The target is a PqqD family protein from Bacillaceae.

Target sequence: MNIKLNKDLIVFEEDEEILLINMKENTFHSLDSISSIIWNKIEEYKQVDDVIKFISENSDGEKKIIRKDITEFIYNLEKVGVIEIDEKV

Starting nanobody, numbered sequentially along the chain: QVQLVESGGGLVQPGGSLRLSCAASGFSLSSSDILATGWFRQAPGQGLEAVAAILSSGGSTYYADSVKGRFTISRDNSKNTLYLQMNSLRAEDTAVYYCAAMRRREKILSTGFDYWGQGTLVTVSS

This is the structural model for those sequences.
Amino acid sequence: MNIKLNKDLIVFEEDEEILLINMKENTFHSLDSISSIIWNKIEEYKQVDDVIKFISENSDGEKKIIRKDITEFIYNLEKVGVIEIDEKV
Amino acid sequence: QVQLVESGGGLVQPGGSLRLSCAASGFSLSSSDILATGWFRQAPGQGLEAVAAILSSGGSTYYADSVKGRFTISRDNSKNTLYLQMNSLRAEDTAVYYCAAMRRREKILSTGFDYWGQGTLVTVSS
């Protein structure tokens, strides 16, 4: 699944935390230090499986649980309008 | 206990300037518990619009495209006060302006600002 960042999105990063601003919807979202790491890989790879692969290779958790958690986080980002996931419909 | 109080609104002619102030009490605007502070506005018959924000630790700033180059957000930590300098004001800047603060909360994803002022009215009219 490919990921497109919302073109009206502004990303503020200070320290280990990220603030996401959707300019079109006038909404602000914050990420904690862990989800900010995931976000940085979303920005870099723009591909769900590549993000999951990176996190799985760099953490001690079970791969099935990591895939579930990352996928859920990415869908929540889409729900709040900061990304679009490549949809086949 | 936590409070944000806006001031400095009023009537101004197009092309004029105003400086809004937001005095914070019960918390520090530069505290590690606060991620960002900012200004929002709501024009008559419209939804809430983000105007400008400043991150707590590093002072990075954001501006809506509609105000970029005309408005400046700043913070005076010694007075625990957030400012919005508004220059070259236009009729479309007429709105109630709100100060808000966003806490460092929620482990994964959180949305919106937690603390809000009561607002100050800015009217830009001939």

All the structures and effects we discuss come from computation, and none is measured in an experiment.

## Design 1: G58Y and T111V

We begin with two swaps, G58Y and T111V, and predicted binding is reduced relative to the starting nanobody, our incumbent. In the incumbent, the backbone of Gly58 in CDR2 hydrogen-bonds to the target's Glu14, while Thr111 in CDR3 lies against the target's His29 and hydrogen-bonds to it. Valine lacks threonine's hydroxyl, and tyrosine may crowd CDR2. The variant has no reliable modelled pose, so either explanation is an inference.

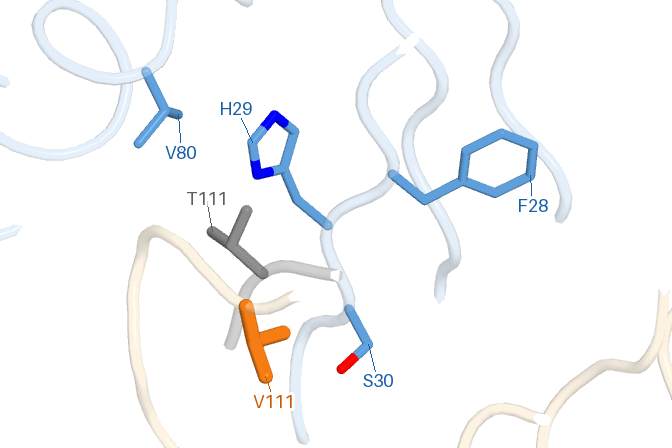
T111V laid onto the incumbent's pose, with the old side chain in gray, the new one in orange, and target residues Phe28, His29, Ser30 and Val80 in blue. Here and below, any dashes link polar atoms that lie close in one sampled model; a bond that most other predictions lack is treated as absent in the text.

## Design 2: A53R and L109F

With A53R and L109F, predicted affinity falls sharply. The binder's Ala53, in CDR2, rests against the target's Phe28, and Leu109 in CDR3 nestles among the target's Leu31, Asn76, Leu77 and Val80. Arginine brings length and charge to a nonpolar contact, and phenylalanine puts a rigid ring where a branched chain fits. Either could disturb the packing, but the new side chains cannot be placed with confidence.

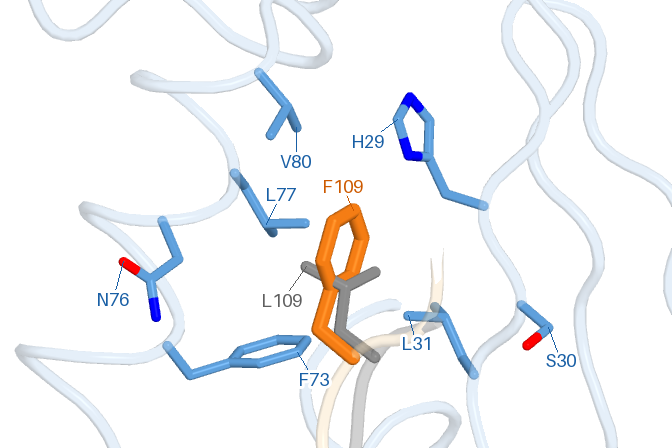
L109F beside target residues including Leu31, Phe73, Asn76, Leu77 and Val80.

## Design 3: L55Y and M102T

Next come L55Y and M102T, which together are expected to hurt badly. Leu55 in CDR2 touches the target's Phe12, Glu14 and Leu19, and Met102 in CDR3 stretches across the target's Leu19, Phe28, His29 and Ser30. Threonine probably cannot span that surface, and tyrosine may be too bulky at position 55. No dependable complex emerges, and we cannot divide the blame.

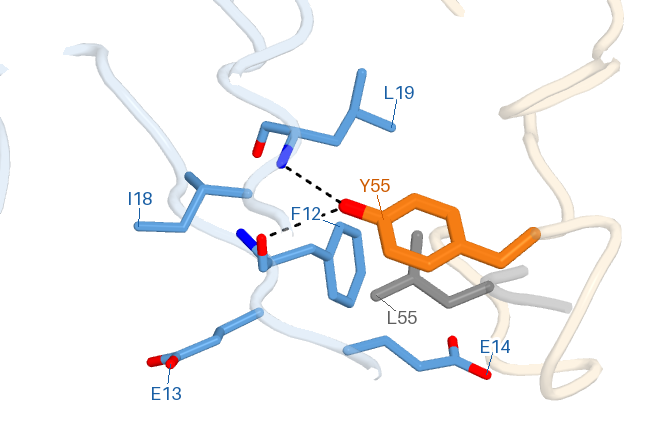
L55Y with the target's Phe12, Glu13, Glu14, Ile18 and Leu19.

## Design 4: S110G and F113H

Here both swaps, S110G and F113H, are in CDR3, and predicted binding is greatly reduced. The binder's Ser110 pairs backbone to backbone with the target's Ser30, and its Phe113 leans on the target's Phe28. Glycine could still make the backbone bond but may loosen the loop, while histidine is a more polar partner for an aromatic ring. Both ideas are tentative, because the variant's position on the target is uncertain.

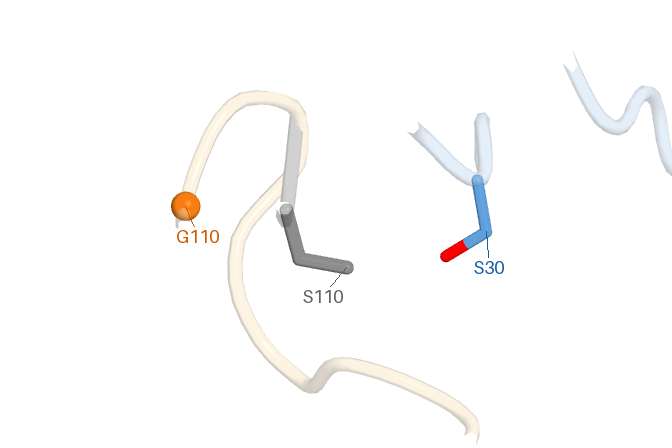
S110G next to the target's Ser30.

## Design 5: S60K and M102F

Combining S60K with M102F lowers predicted affinity. In the incumbent, Ser60 of CDR2 hydrogen-bonds to the target's Glu14 through both backbone and side chain. Lysine offers a complementary charge, but may be too long to replace that close contact. At binder position 102, phenylalanine stays hydrophobic yet gives up the flexibility that may let methionine follow the target's strands. We have no trustworthy pose to check either possibility.

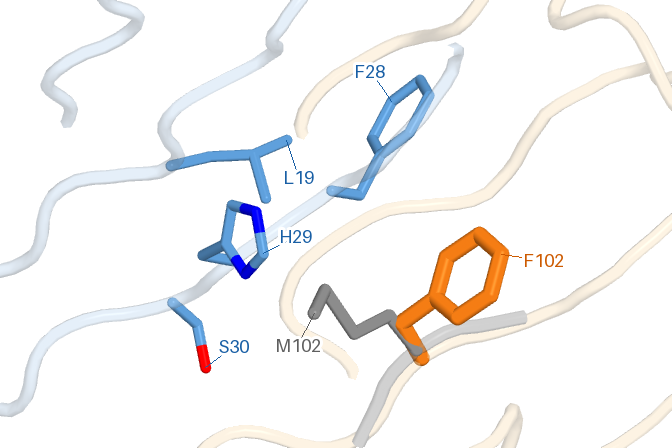
M102F laid onto the incumbent's pose, near the target's Leu19, Phe28, His29 and Ser30.

## Design 6: S56K and G112L

The pair S56K and G112L is expected to hurt. Ser56 in CDR2 only grazes the target's Glu14, whereas Gly112 in CDR3 forms a hydrogen bond between its backbone and that of the target's Phe28. Where two main chains come this close, a leucine may be hard to accommodate. The new contacts are unresolved, however, and the lysine could contribute too.

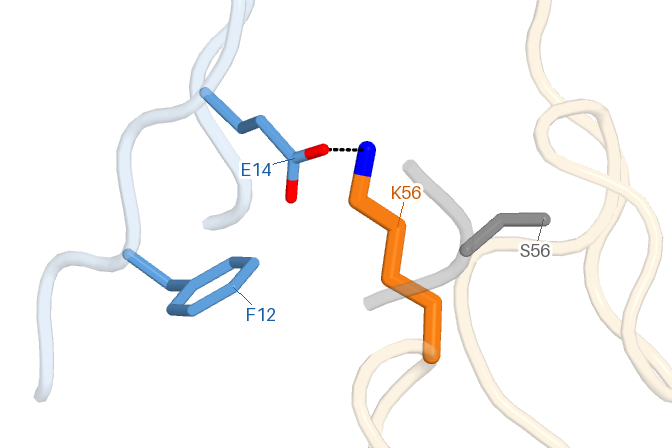
S56K near the target's Phe12 and Glu14.

## Design 7: L109W and S110Y

When we make the neighbouring swaps L109W and S110Y, predicted affinity falls steeply. This stretch of CDR3 normally sets Leu109 against the target helix bearing Leu77 and Val80, and holds Ser110 alongside the target's Ser30. Two large aromatic rings plausibly overfill that space, though the calculation settles on no convincing arrangement for them.

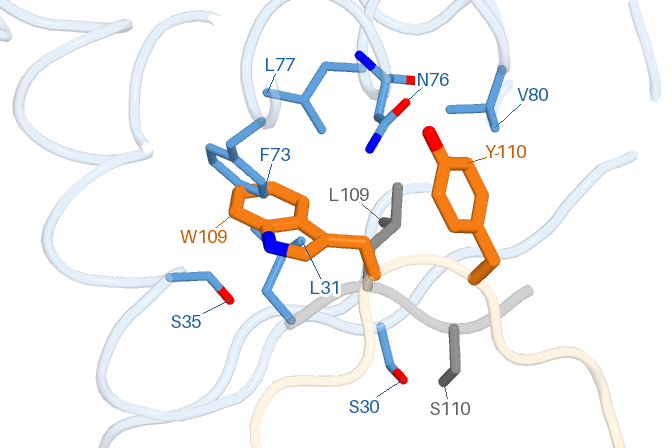
L109W and S110Y laid onto the incumbent's pose, among target residues including Ser30, Leu31, Phe73, Leu77 and Val80.

## Design 8: M102T

Now M102T appears alone, and predicted binding is reduced. Although its pose is uncertain, the short, polar threonine likely loses methionine's reach over the target's Leu19 and Phe28. The loss is smaller than in design 3, which suggests that L55Y adds a penalty of its own in that pair.

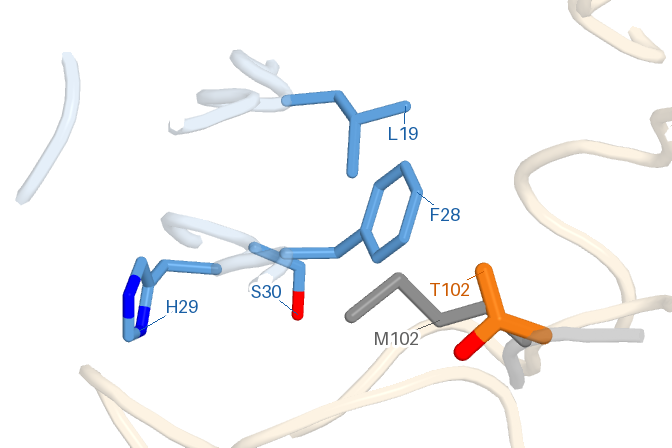
M102T facing the target's Leu19, Phe28, His29 and Ser30.

## Design 9: L35Y

In CDR1, the single swap L35Y is expected to hurt. The binder's Leu35 meets the target's Leu19 in a simple contact between aliphatic side chains. Tyrosine is longer, flatter and tipped with a hydroxyl, so it may fit that spot poorly. No reliable model shows where it goes.

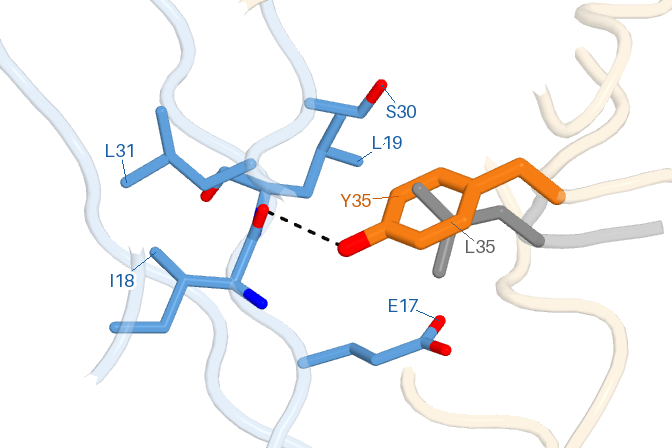
L35Y with the target's Glu17, Ile18, Leu19, Ser30 and Leu31.

## Design 10: A53E

With A53E, predicted affinity falls. Alanine presents just a methyl group to the target's Phe28. Glutamate would need more room and would pay to shed water from its charge, a plausible explanation that we lack a firm pose to confirm. The starting nanobody is still the incumbent.

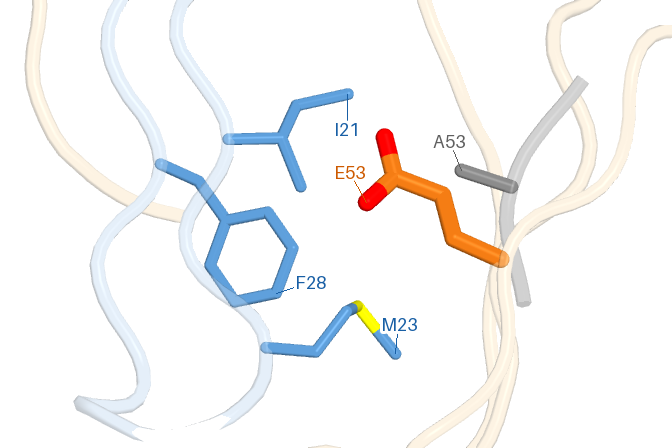
A53E near the target's Ile21, Met23 and Phe28.

## Design 11: E106R

We reverse a charge in CDR3 with E106R, and predicted binding is greatly improved. The old glutamate only brushes the target's Asp32, and the new arginine makes similarly faint contact with Asp32 and Glu17. Elsewhere, the binder's Leu55 loses its packing against the target's Leu19.

These contacts alone do not explain so large a gain. The likely reason is electrostatic: a negative side chain near acidic target residues becomes positive, and charges can interact without touching. This design becomes the incumbent, so E106R is carried forward.

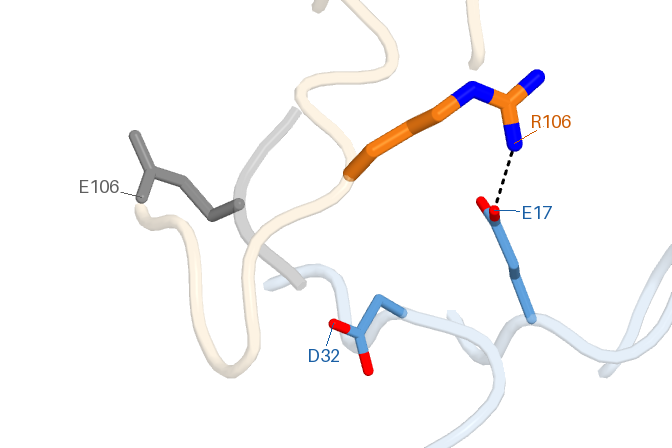
E106R with the target's Glu17 and Asp32, the old binder laid onto the new pose.

## Design 12: I108L

The conservative CDR3 swap I108L is expected to help. Isoleucine lies against the target's Ser35 and Phe73, and leucine keeps both while also reaching Ile34. Its backbone retains the hydrogen bond to Ser35 but loses the one to Asp32. Moving the branch one carbon outward seems to suit this helical surface.

Elsewhere, the binder's Leu55 gains packing with the target's Glu14 and Leu19, and Gly58 gains a backbone bond to Glu14, while framework Ala50 loses contact with the target's Met23 and Asn26. The new incumbent carries E106R and I108L.

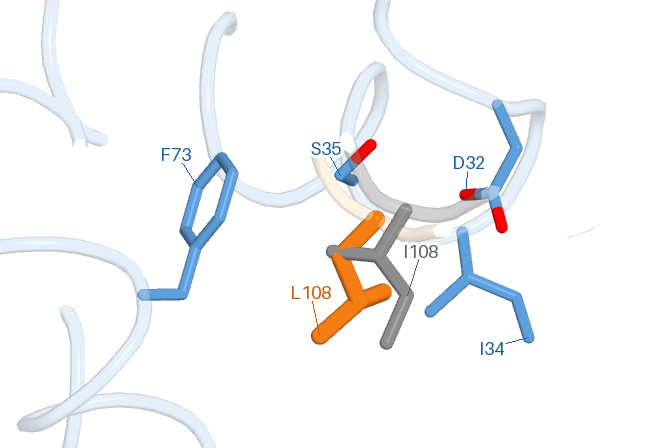
I108L among the target's Asp32, Ile34, Ser35 and Phe73.

## Design 13: A53T

Adding A53T reduces predicted binding. Threonine touches the target's Phe28 just as alanine does, so no lost contact accounts for the result. Still, glutamate also fares worse here, as does arginine within a pair. All three are larger and more polar than alanine, which suggests that this position prefers something small and nonpolar. We keep Ala53.

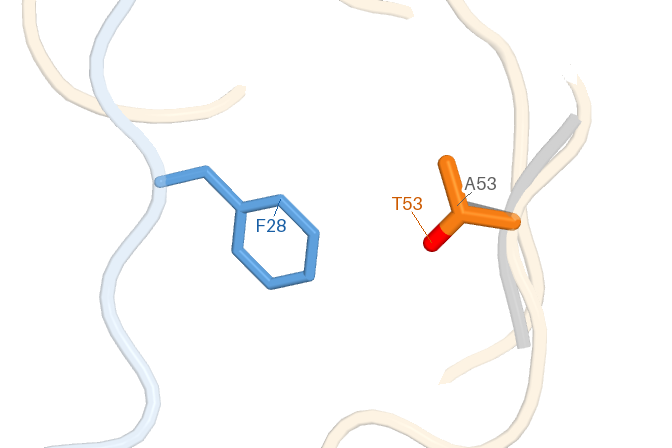
A53T against the target's Phe28.

## Design 14: L55G and G58S

With two swaps in CDR2, L55G and G58S, predicted affinity rises. Position 55 gives up its packing against the target's Phe12, Glu14 and Leu19, leaving a glycine that merely skims the first two. Ser58 keeps the backbone bond to Glu14 and adds one from its hydroxyl, a good partner for a carboxylate.

The binder's Leu35 also gains contact with the target's Glu14 and Ser30, and its Ala50 recovers the backbone bond to Asn26, although its Ser57 loses a side-chain bond to Glu14. The gain could come from the new hydroxyl, from a loop that settles differently without leucine, or from both. Neither swap is tested alone, and both join the incumbent.

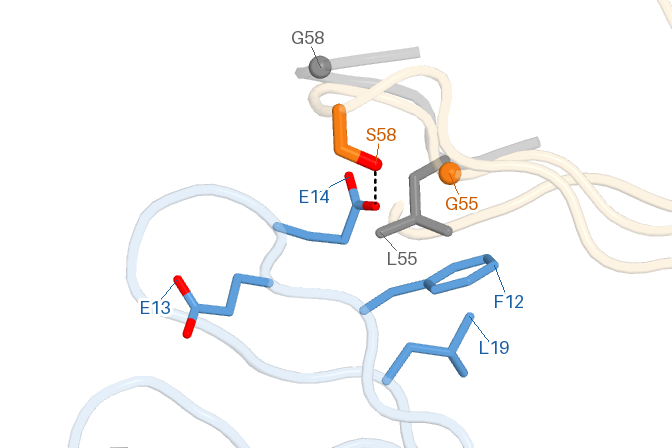
L55G and G58S beside the target's Phe12, Glu13, Glu14 and Leu19.

## Design 15: K107R

K107R, in CDR3, leaves predicted binding essentially unchanged. Lys107 hydrogen-bonds through its backbone to the target's Asp32, while arginine only lightly touches Asp32 and Ser35. The positive charge is preserved, but the contacts do not explain why losing those bonds costs so little. The incumbent stays.

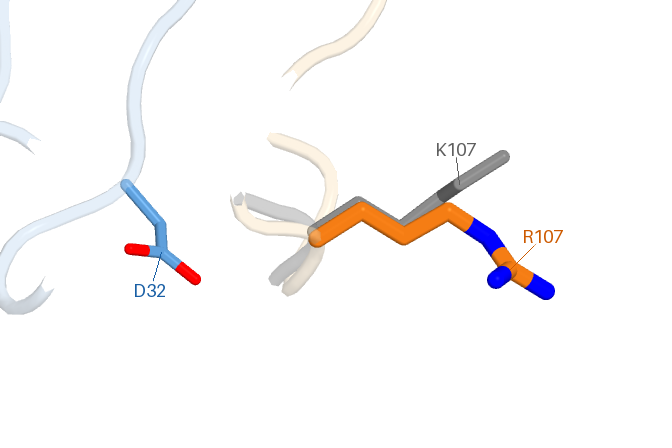
K107R next to the target's Asp32.

## Design 16: S110L

After the single swap S110L, predicted affinity falls sharply. The backbone pairing with the target's Ser30 survives. The binder's Leu109 gains contact with the target's Leu31, and its Ser56 loses a backbone bond to the target's Glu14, modest shifts for such a large effect.

Glycine and tyrosine at position 110 also appear in much poorer designs, though each with a second swap. One reading that fits all three is that this site favors serine's combination of small size and a hydroxyl. We keep Ser110.

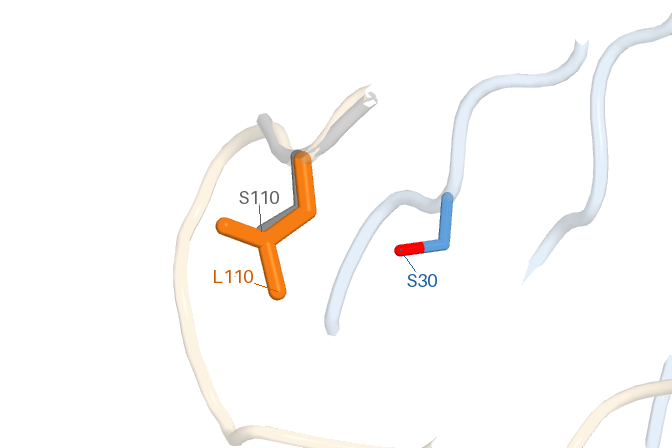
S110L alongside the target's Ser30.

## Design 17: K107T

With K107T, predicted binding is about the same as the incumbent's. Like arginine, threonine loses the backbone bonds to the target's Asp32 and makes only glancing contact with Asp32 and Ser35. Since a long cation and a short neutral residue are both tolerated, this side chain appears to matter little. The incumbent keeps its lysine.

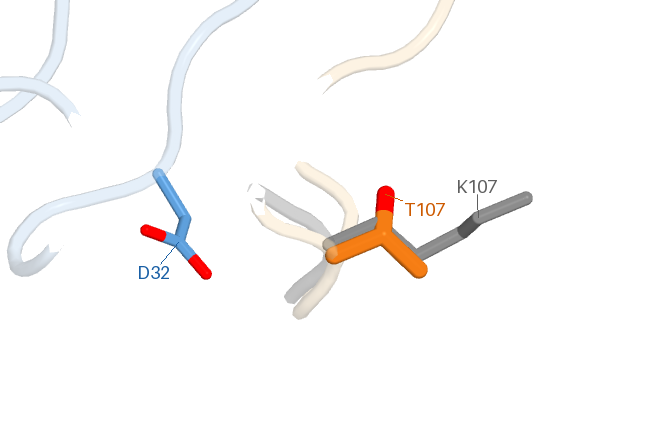
K107T near the target's Asp32.

## What this target wants

The best of the series is design 14, which carries L55G, G58S, E106R and I108L. Its modelled interface is confident, and its predicted binding is greatly improved over the start.

Final sequence: QVQLVESGGGLVQPGGSLRLSCAASGFSLSSSDILATGWFRQAPGQGLEAVAAIGSSSGSTYYADSVKGRFTISRDNSKNTLYLQMNSLRAEDTAVYYCAAMRRRRKLLSTGFDYWGQGTLVTVSS

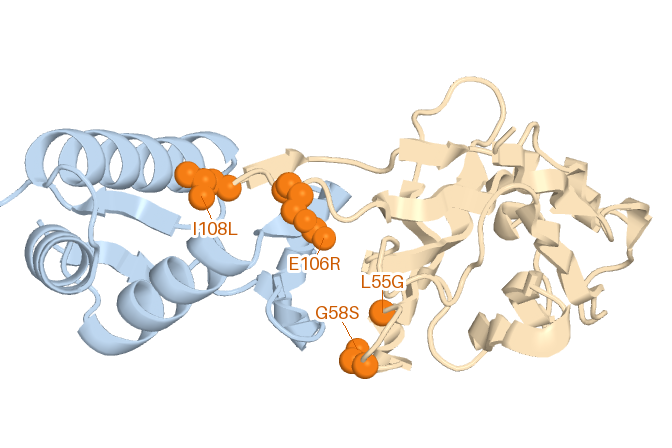
The whole final complex, with the target in pale blue, the binder in pale orange and the side chains that differ from the start as orange spheres.

First, the predictions favor a CDR3 that runs along the target's backbone, with binder residues 107, 110 and 112 pairing with Asp32, Ser30 and Phe28. Serine is preferred at 110, whereas 107 accepts lysine, arginine or threonine. From this stretch, Thr111 hydrogen-bonds to the target's His29, and leucines at 108 and 109 reach the target's helices at Ile34, Phe73, Leu77 and Val80.

Second, they favor nonpolar cover for the target's strands. The binder's Phe40, Ala50, Ala53, Tyr62, Met102 and Phe113 surround the target's Phe28, while its Leu35 and Met102 cover Leu19. Of the residues tried, small alanine does best at 53 and long, flexible methionine at 102.

Third, they favor positive charge and hydrogen-bond donors near the target's acidic residues. In the final model, the binder's Arg104 forms salt bridges with Asp15 and Glu17, and Arg106 now forms one with Glu17. Serines 56 to 58 of CDR2, following a glycine at 55, gather around the target's Glu14.

The predictions argue against an acidic residue at binder position 106, larger or polar residues at 53, tyrosine at 35, threonine at 102 and leucine at 110. Aromatic rings at 55, 58, 102 and 109 also look unfavorable, though that evidence comes only from paired swaps.